Q: The target is a DUF2188 domain-containing protein from Enterobacterales.

Target sequence: MVQYNDGKTVSIQSDGWYGLDSLQKTADAACKQYGKSKATYTHSANANPHLPTGTGVQNTMWECE

Starting antibody Fv: VH: EVQLVESGGGVVQPGGSLRLSCAASGFTIRLSGMHWVRQAPGKGLEWVSVIMSDWSGKYYADSVKGRFSISRDDSKNSLYLQMNSLRTEDTALYYCAKGVEAYWGDAYHTSSGMDVWGQGTTVTVSS VL: QSVLTQPPSASGTPGQRVTISCSGSSSNIGDNEVNWYQQLPGTAPKLLIYSNNKRASGVPDRFSGSKSGTSASLAISGLQSEDEADYYCAALDNSSTLVFGGGTKLTVL

The predicted pose of the binder on its target:
């Protein structure tokens, strides 16, 4: 689920079922809403900071190109 | 040491029900995606179901939707598979498996990869 | 009928490099990551490769994975007798299910 999109940075929240190849399509579509062509994955962080790192729902961060 | 131990398999007639259990040790199942995968005798692997970590969703193979229900009990660190309306094609060795966890920093990977497996429990559906 | 197509068998001699293919579609391998599993006779499967090309913990670097288009490949270099096993590819489908290949029986001659 896209949580943030300003046409430069996109944040997509994931429960960990779908991986980066699948999320790439969602990120690209988000960037295209602002006239950009594709997204590049940069990093992830826990959506819930109280869980151990790398567990639970993740916020995936992308840059539009 | 991370371990998964399945139980609850047996012999049932078509139309019957069984409840499989999977006891986890060495990790907290609430924090991982947890899977059931089955293997019919002499056949390949077939994914059955997953329950995702924390408050997230459940997914099922088309062949079992509406008949099987995955659940977990965090207080017992256990995963369950309720199997209803069983058919002869459900006959298999049923494995419990732990999904890989997402990674901190600039790496992310899907829980669809299963890095720890139990030894399985056998379900036989025959008249 | 496996959604992902693997050759039913493969073979090699010790020291050789062998590859096992996995052919799918845009809705699975095309859009989603590929995992590979090794299953030794009489044992539970073991994760070899996840996220297309990342080795699981304890897996030797002579195992490698790759993905191109709607196909994936597992490569085993420096083939050893203990590599004799069944190998399965797996991927998510866009229908929120996980699918396995039919498996490849690798024989080390």
């Amino acid at each position: 689920m896209v949580q943030y999109n300003d046409g430069k940075t996109v944040s997509i929240q994931s429960d960990g079922w779908y991986g980066l190849d699948s999320l790439q399509k969602t990120a690209d579509a988000a960037c295209k809403q602002y006239g950009k062509s594709k997204a590049t994955y940069t990093h992830s962080a826990n959506a819930n900071p109280h869980l151990p790192t790398g567990t639970g729902v993740q916020n995936t961060m992308w840059e539009c190109e | 040491e991370v371990q998964l131990v399945e139980s609850g398999g047996g012999v049932v007639q078509p139309g019957g029900s069984l409840r499989l259990s999977c006891a986890a040790s060495g990790f907290t199942i609430r924090l991982s995606g947890m899977h059931w995968v089955r293997q019919a005798p002499g056949k390949g692997l077939e994914w059955v179901s997953v329950i995702m970590s924390d408050w997230s969703g459940k997914y099922y193979a088309d062949s079992v939707k509406g008949r099987f229900s995955i659940s977990r009990d965090d207080s017992k660190n256990s995963l369950y598979l309720q199997m209803n309306s069983l058919r002869t094609e459900d006959t298999a060795l049923y494995y419990c498996a732990k999904g890989v966890e997402a990674y901190w920093g600039d790496a992310y990977h899907t829980s669809s990869g299963m890095d720890v497996w139990g030894q399985g429990t056998t379900v036989t559906v025959s008249s | 009928q496996s959604v992902l197509t693997q050759p039913p068998s493969a073979s090699g001699t010790p020291g050789q490099r062998v590859t096992i293919s996995c052919s799918g579609s845009s809705s699975n391998i095309g859009d989603n990551e590929v995992n590979w599993y090794q299953q030794l006779p009489g044992t539970a499967p073991k994760l070899l490769i996840y996220s297309n090309n990342k080795r699981a913990s304890g897996v030797p670097d002579r195992f490698s994975g790759s993905k191109s288009g709607t196909s994936a490949s597992l490569a085993i270099s420096g083939l050893q007798s203990e590599d004799e096993a069944d190998y399965y590819c797996a991927a998510l489908d866009n229908s929120s299910t996980l699918v396995f290949g039919g498996g490849t029986k690798l024989t080390v001659l």

A: All structures and binding effects described here come from computational prediction, not from measurement.

Q: The first mutant carries L:D31→E and L:L92→Y (H: and L: mark the heavy and light chains, each numbered sequentially; target residues have no prefix). In CDR-L1, L:D31 forms a salt bridge with K25 and a backbone hydrogen bond with S22. In CDR-L3, L:L92 rests against W17 and Y18. Assess whether the pair damages binding.

A: It does; predicted binding suffers badly, and the starting design remains the current lead. The mutant cannot be placed reliably on the target. Tyrosine may crowd the aromatic rings, or the longer glutamate may misalign the salt bridge.

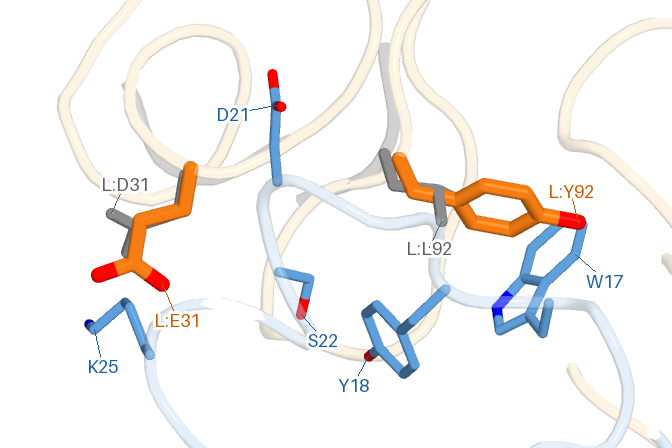
L:D31→E and L:L92→Y are overlaid on the earlier pose near W17, Y18, S22 and K25, with old side chains gray, new ones orange and target residues blue. The close-ups each come from a single predicted structure, whose polar contacts are dashed; the text goes by what most predictions agree on, which may be fewer bonds.

Q: Statement: L:D31→Y with L:L92→G, at those same positions, would impair recognition. True?

A: True, predicted recognition is severely impaired, and the binding geometry is again uncertain. Tyrosine has no charge to offer K25, and glycine has no side chain to lay against W17 and Y18. Either loss could be responsible.

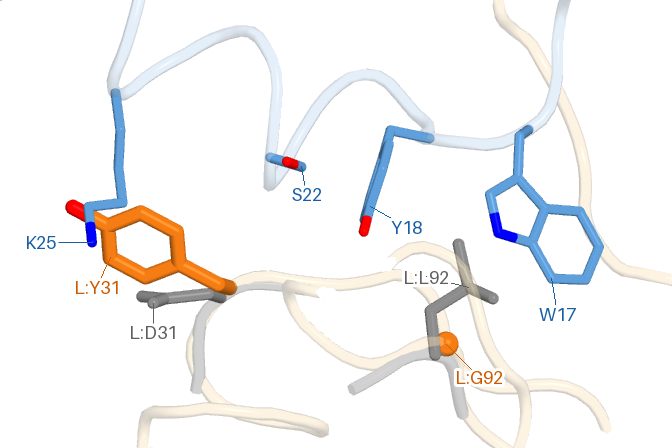
L:D31→Y and L:L92→G are overlaid on the earlier pose beside W17, Y18, S22 and K25.

Q: In CDR-H3, H:G105 has no steady contact. H:Y108 hydrogen-bonds to S14 and the Y18 backbone, nestling among G19, L20, L23, Y41, Q58 and T60. Is H:G105→L with H:Y108→V an upgrade?

A: No, a predicted downgrade, with no dependable pose to inspect. Valine is probably too short to fill the ring's space and has no hydroxyl, though replacing the glycine could also strain the loop.

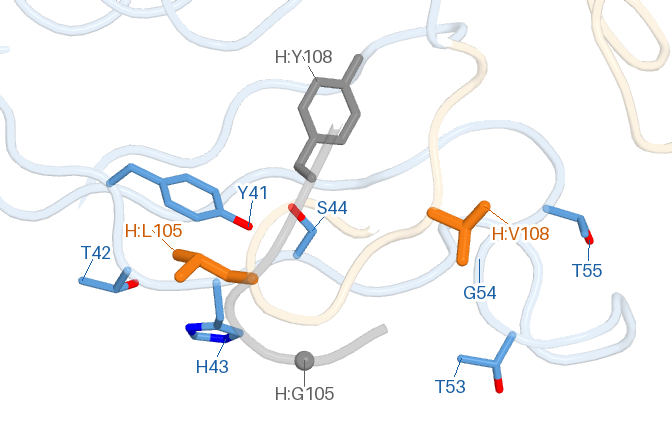
H:G105→L and H:Y108→V are overlaid on the earlier pose near Y41, S44, T53 and T55.

Q: H:G57 in CDR-H2 makes no lasting contact, while L:N52 in CDR-L2 hydrogen-bonds to D21. Assess whether H:G57→A with L:N52→L damages binding.

A: It does; modelled binding suffers. The new contacts are uncertain, but leucine's side chain cannot hydrogen-bond and would plausibly be a poor neighbor for charged D21.

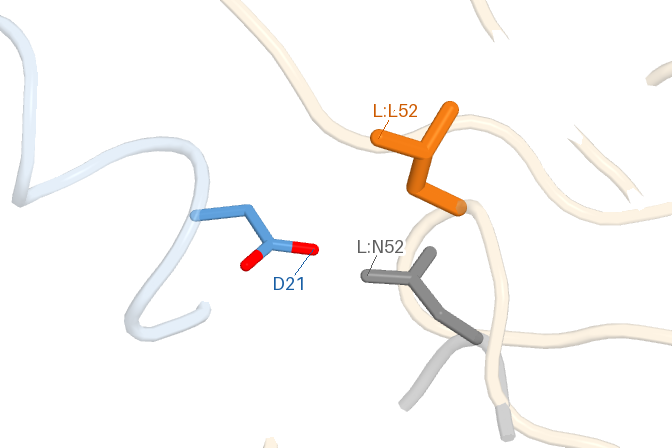
L:N52→L is shown with D21.

Q: H:H35 in CDR-H1 lies against W17, as does L:L92. Statement: H:H35→Y with L:L92→E would impair recognition. True?

A: True, recognition is expected to fall sharply, and no trustworthy pose emerges. A larger ring may crowd W17, while glutamate would bring a charge against an aromatic surface.

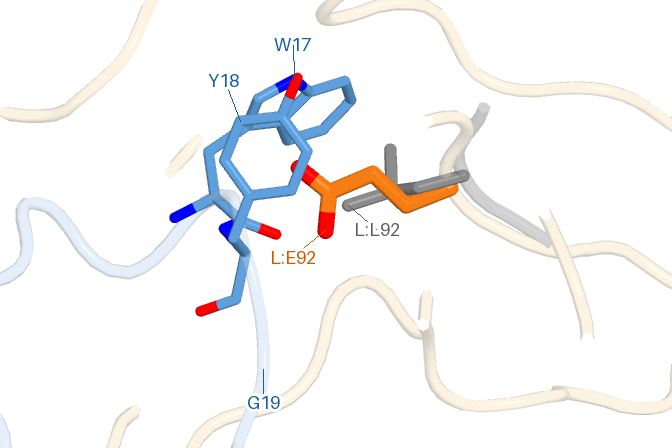
L:L92→E is overlaid on the earlier pose beside W17, Y18 and G19.

Q: H:T110 in CDR-H3 hydrogen-bonds to the G16 and W17 backbone and touches G19. L:N32 in CDR-L1 only grazes Y18, D21 and S22. Is H:T110→S with L:N32→H an upgrade?

A: Yes, a predicted upgrade, and it becomes the current lead. H:S110 keeps only the W17 backbone bond, but L:H32 settles against Y18 and S22 and hydrogen-bonds to S22. New hydrogen bonds also join L:E33 to S22 and H:S111 to the G16 backbone. The histidine ring may fill underused space, although neither mutation can be credited alone.

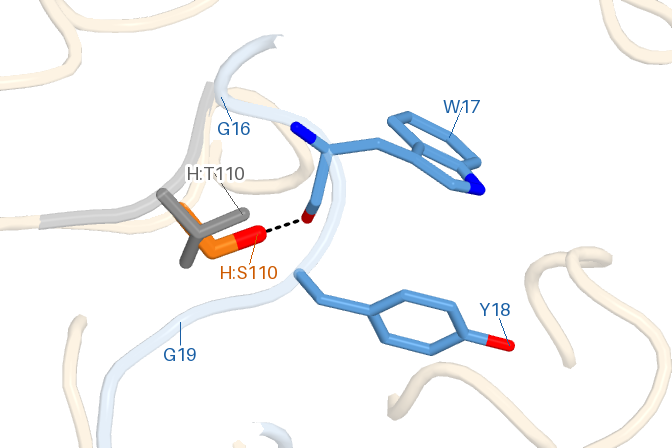
H:T110→S is shown with G16, W17, Y18 and G19.

Q: H:D54 in CDR-H2 now brushes N48, L51, G56 and V57, while H:S111 in CDR-H3 hydrogen-bonds to the G16 backbone. Assess whether H:D54→M with H:S111→Y damages binding.

A: It does; predicted binding suffers. Yet H:M54 meets L51 and G56, H:Y111 leans on G16 and keeps its backbone bond, and H:Y103 and H:Y108 gain contacts. Losing the serine side chain's hydrogen bond may matter, but the contacts do not readily explain the decline.

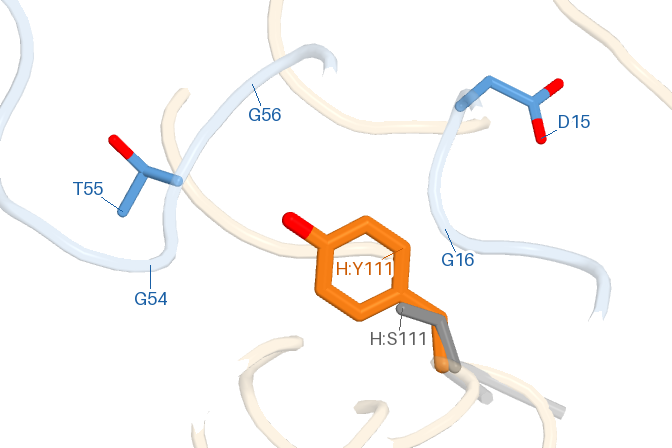
H:S111→Y is shown with D15, G16, G54, T55 and G56.

Q: H:S110 and H:S111 hold the backbone of W17 and G16, respectively. Statement: H:S110→T with H:S111→P would impair recognition. True?

A: True, modelled recognition is impaired. H:T110 has no steady contact, H:P111 touches G16 without hydrogen bonding, and H:Y108 loses its S14 bond and its contacts with Y41 and Q58. Threonine engaged the target in the starting design, so the likelier cause is proline, which restricts the backbone and lacks an amide hydrogen.

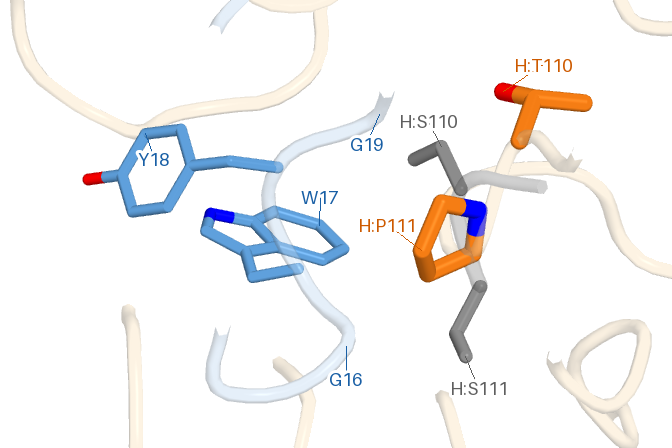
H:S110→T and H:S111→P are shown with G16, W17, Y18 and G19.

Q: H:H109 in CDR-H3 skims G16, and L:N94 in CDR-L3 skims Y18. Is H:H109→I with L:N94→D an upgrade?

A: Yes, a computed upgrade, and both join the current lead. H:I109 still only skims G16, while the L:D94 backbone hydrogen-bonds to Y18. H:Y108 gains a bond to the G16 backbone as H:S111 loses one, and H:W55 leaves V57. Since the aspartate bonds through its backbone, any benefit from it may reflect loop positioning.

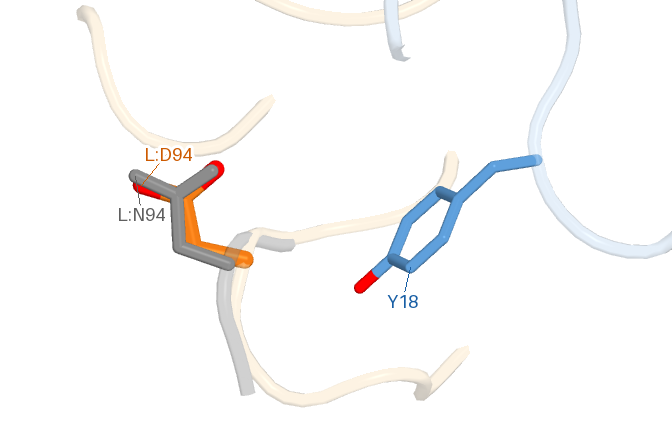
L:N94→D is shown with Y18.

Q: H:L31 in CDR-H1 sits against P52 and T55; H:G99 in CDR-H3 has no persistent contact. Assess whether H:L31→Y with H:G99→A damages binding.

A: It doesn't; predicted binding improves, making this the current lead. H:Y31 keeps the same partners, H:A99 gains none, and H:Y108 loses its G16 hydrogen bond, so the contacts offer no clear explanation. Aromatic rings often stack well on proline, and alanine might steady the loop.

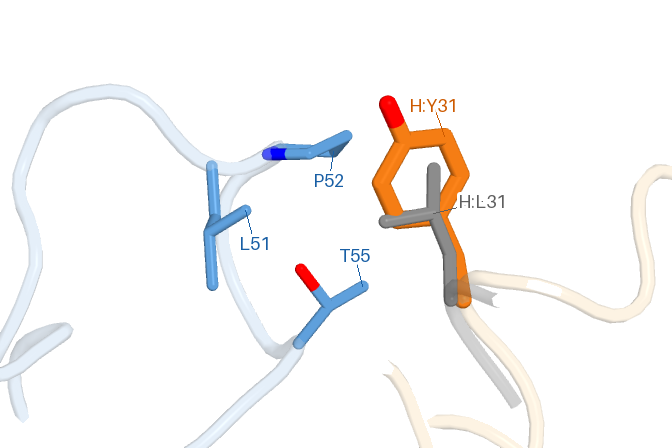
H:L31→Y is shown with L51, P52 and T55.

Q: H:Y108 still bonds to S14 and the Y18 backbone, and the backbone of L:D93 in CDR-L3 bonds to Y18. Statement: H:Y108→F with L:D93→G would impair recognition. True?

A: True, recognition is predicted to weaken. Phenylalanine retains much of the packing but loses the hydrogen bonds. The backbone bonds to Y18 from L:93, L:D94 and L:S96 also disappear, as does the packing of H:Y59 against D15. The missing hydroxyl and a looser CDR-L3 could both contribute.

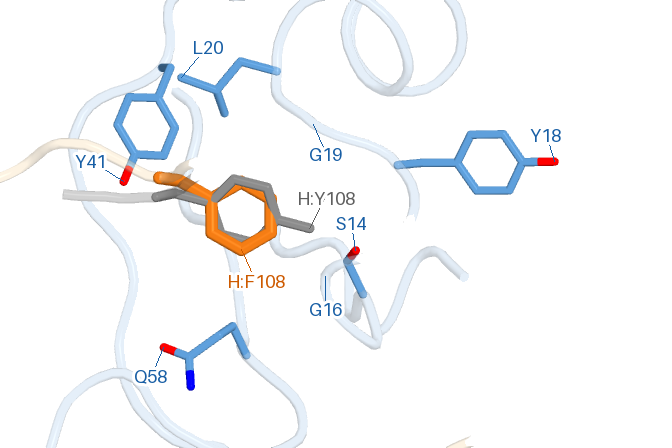
H:Y108→F is shown with S14, G16, Y18, L20, Y41 and Q58.

Q: In CDR-H3, H:E101 has no regular partner and H:Y103 just reaches T53. Is H:E101→R with H:Y103→I an upgrade?

A: No, more of a sidegrade in the predictions, so the current lead stays. H:R101 touches T55, while H:I103 has no steady contact. These positions seem peripheral, though opposing effects could cancel.

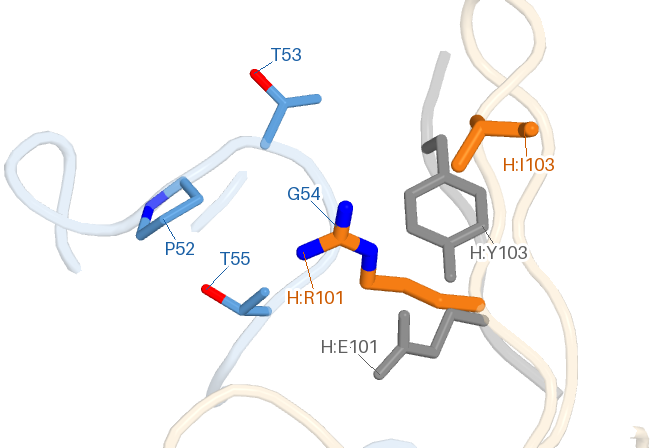
H:E101→R and H:Y103→I are shown with P52, T53, G54 and T55.

Q: H:Y108 lies among L20, L23, Q58 and T60, whereas L:S95 in CDR-L3 grazes Y18. Assess whether H:Y108→R with L:S95→T damages binding.

A: It does; computed binding suffers greatly. L:T95 still grazes Y18, but H:R108 merely brushes G54. Although H:I109 gains L20, H:S53 loses its bond to the G56 backbone, and packing is lost between H:Y59 and D15 and between H:S112 and W17. A flexible, charged side chain probably suits tyrosine's partly hydrophobic site poorly.

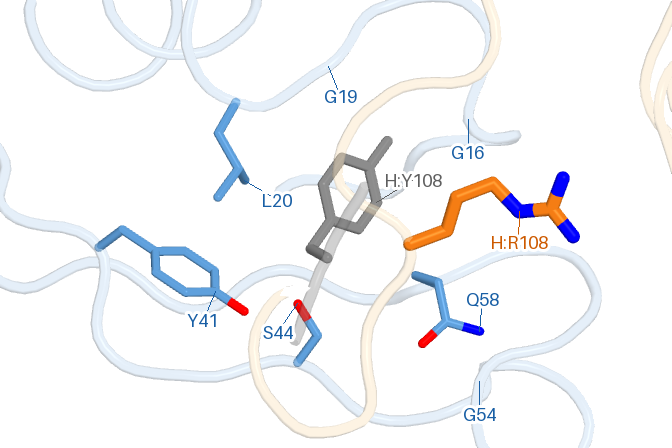
H:Y108→R is shown with G16, G19, L20, Y41, G54 and Q58.

Q: Statement: H:G105→L with H:Y108→N, replacing the noncontacting glycine and that same tyrosine, would impair recognition. True?

A: True, predicted recognition drops steeply. Neither new residue holds the target, and the H:S53 bond to G56 and the H:Y59 packing against D15 are lost again. Asparagine can hydrogen-bond but presumably lacks the ring's reach and surface. The leucine's own effect remains unresolved.

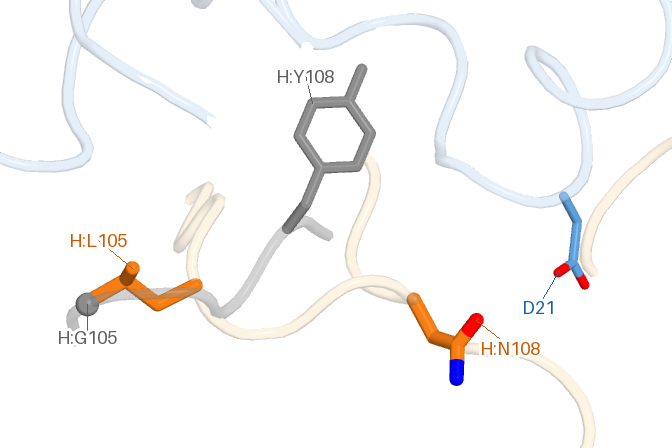
H:G105→L and H:Y108→N are shown with D21, with the old binder overlaid on the new pose.

Q: H:Y31 covers P52 and T55, and H:S110 bonds to the W17 backbone. Is H:Y31→R with H:S110→N an upgrade?

A: No, a modelled downgrade. H:R31 keeps T55 but loses P52, and H:N110 trades the hydrogen bond for contact with G19. H:S53 and H:S56 gain packing, but H:Y108 leaves L23 and H:S112 leaves W17. Arginine may cover proline less well than leucine or tyrosine, and asparagine may displace CDR-H3.

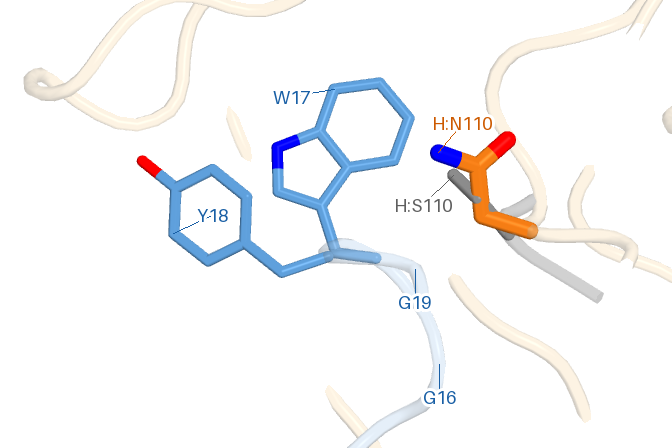
H:S110→N is shown with G16, W17, Y18 and G19.

Q: H:H35 presses against W17, and H:Y103 lightly contacts T53. Assess whether H:H35→D with H:Y103→Q damages binding.

A: It does; predicted binding suffers. H:D35 hardly reaches W17, and H:Q103 has no steady partner. A short, charged side chain is probably a poor substitute for a ring beside tryptophan.

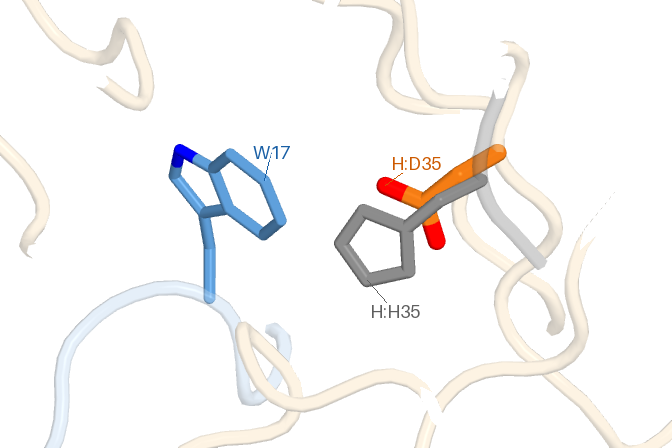
H:H35→D is shown with W17.

Q: Which design comes out best overall?

A: The current lead, which carries H:L31→Y, H:G99→A, H:H109→I, H:T110→S, L:N32→H and L:N94→D. It is predicted to bind far better than the start, with a confidently modelled interface.

Final sequence: VH: EVQLVESGGGVVQPGGSLRLSCAASGFTIRYSGMHWVRQAPGKGLEWVSVIMSDWSGKYYADSVKGRFSISRDDSKNSLYLQMNSLRTEDTALYYCAKAVEAYWGDAYISSSGMDVWGQGTTVTVSS VL: QSVLTQPPSASGTPGQRVTISCSGSSSNIGDHEVNWYQQLPGTAPKLLIYSNNKRASGVPDRFSGSKSGTSASLAISGLQSEDEADYYCAALDDSSTLVFGGGTKLTVL

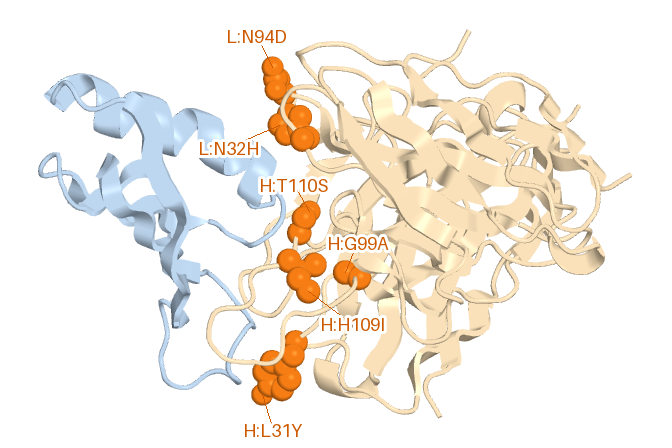
The final complex shows the target in pale blue and the binder in pale orange, with side chains that differ from the start as orange spheres.

Q: What does this target want from a binder?

A: The mutations came in pairs, so preferences at single positions are inferences. The predictions favor a snug, largely nonpolar enclosure for W17, formed by H:H35, H:W47, H:V50, H:M52, H:Y59, H:S112, L:L92 and L:L98. They also favor tyrosine at H:108, whose ring reaches L20 and L23 while it hydrogen-bonds to S14 and the Y18 backbone.

Around that core, they favor small serines at H:110 and H:111 to bond with the target's backbone, histidine at L:32 against Y18 and S22, a CDR-L3 backbone placed to bond with Y18, and tyrosine at H:31 over P52. The helix's charges are met by L:D31 at K25 and by L:N52 and L:K67 at D21.

The predictions argue against replacing H:Y108, putting acids or ill-fitting side chains beside W17, introducing proline at H:111 or glycine at L:93, and removing the helix's polar partners. Extra contacts alone do not ensure better predicted binding.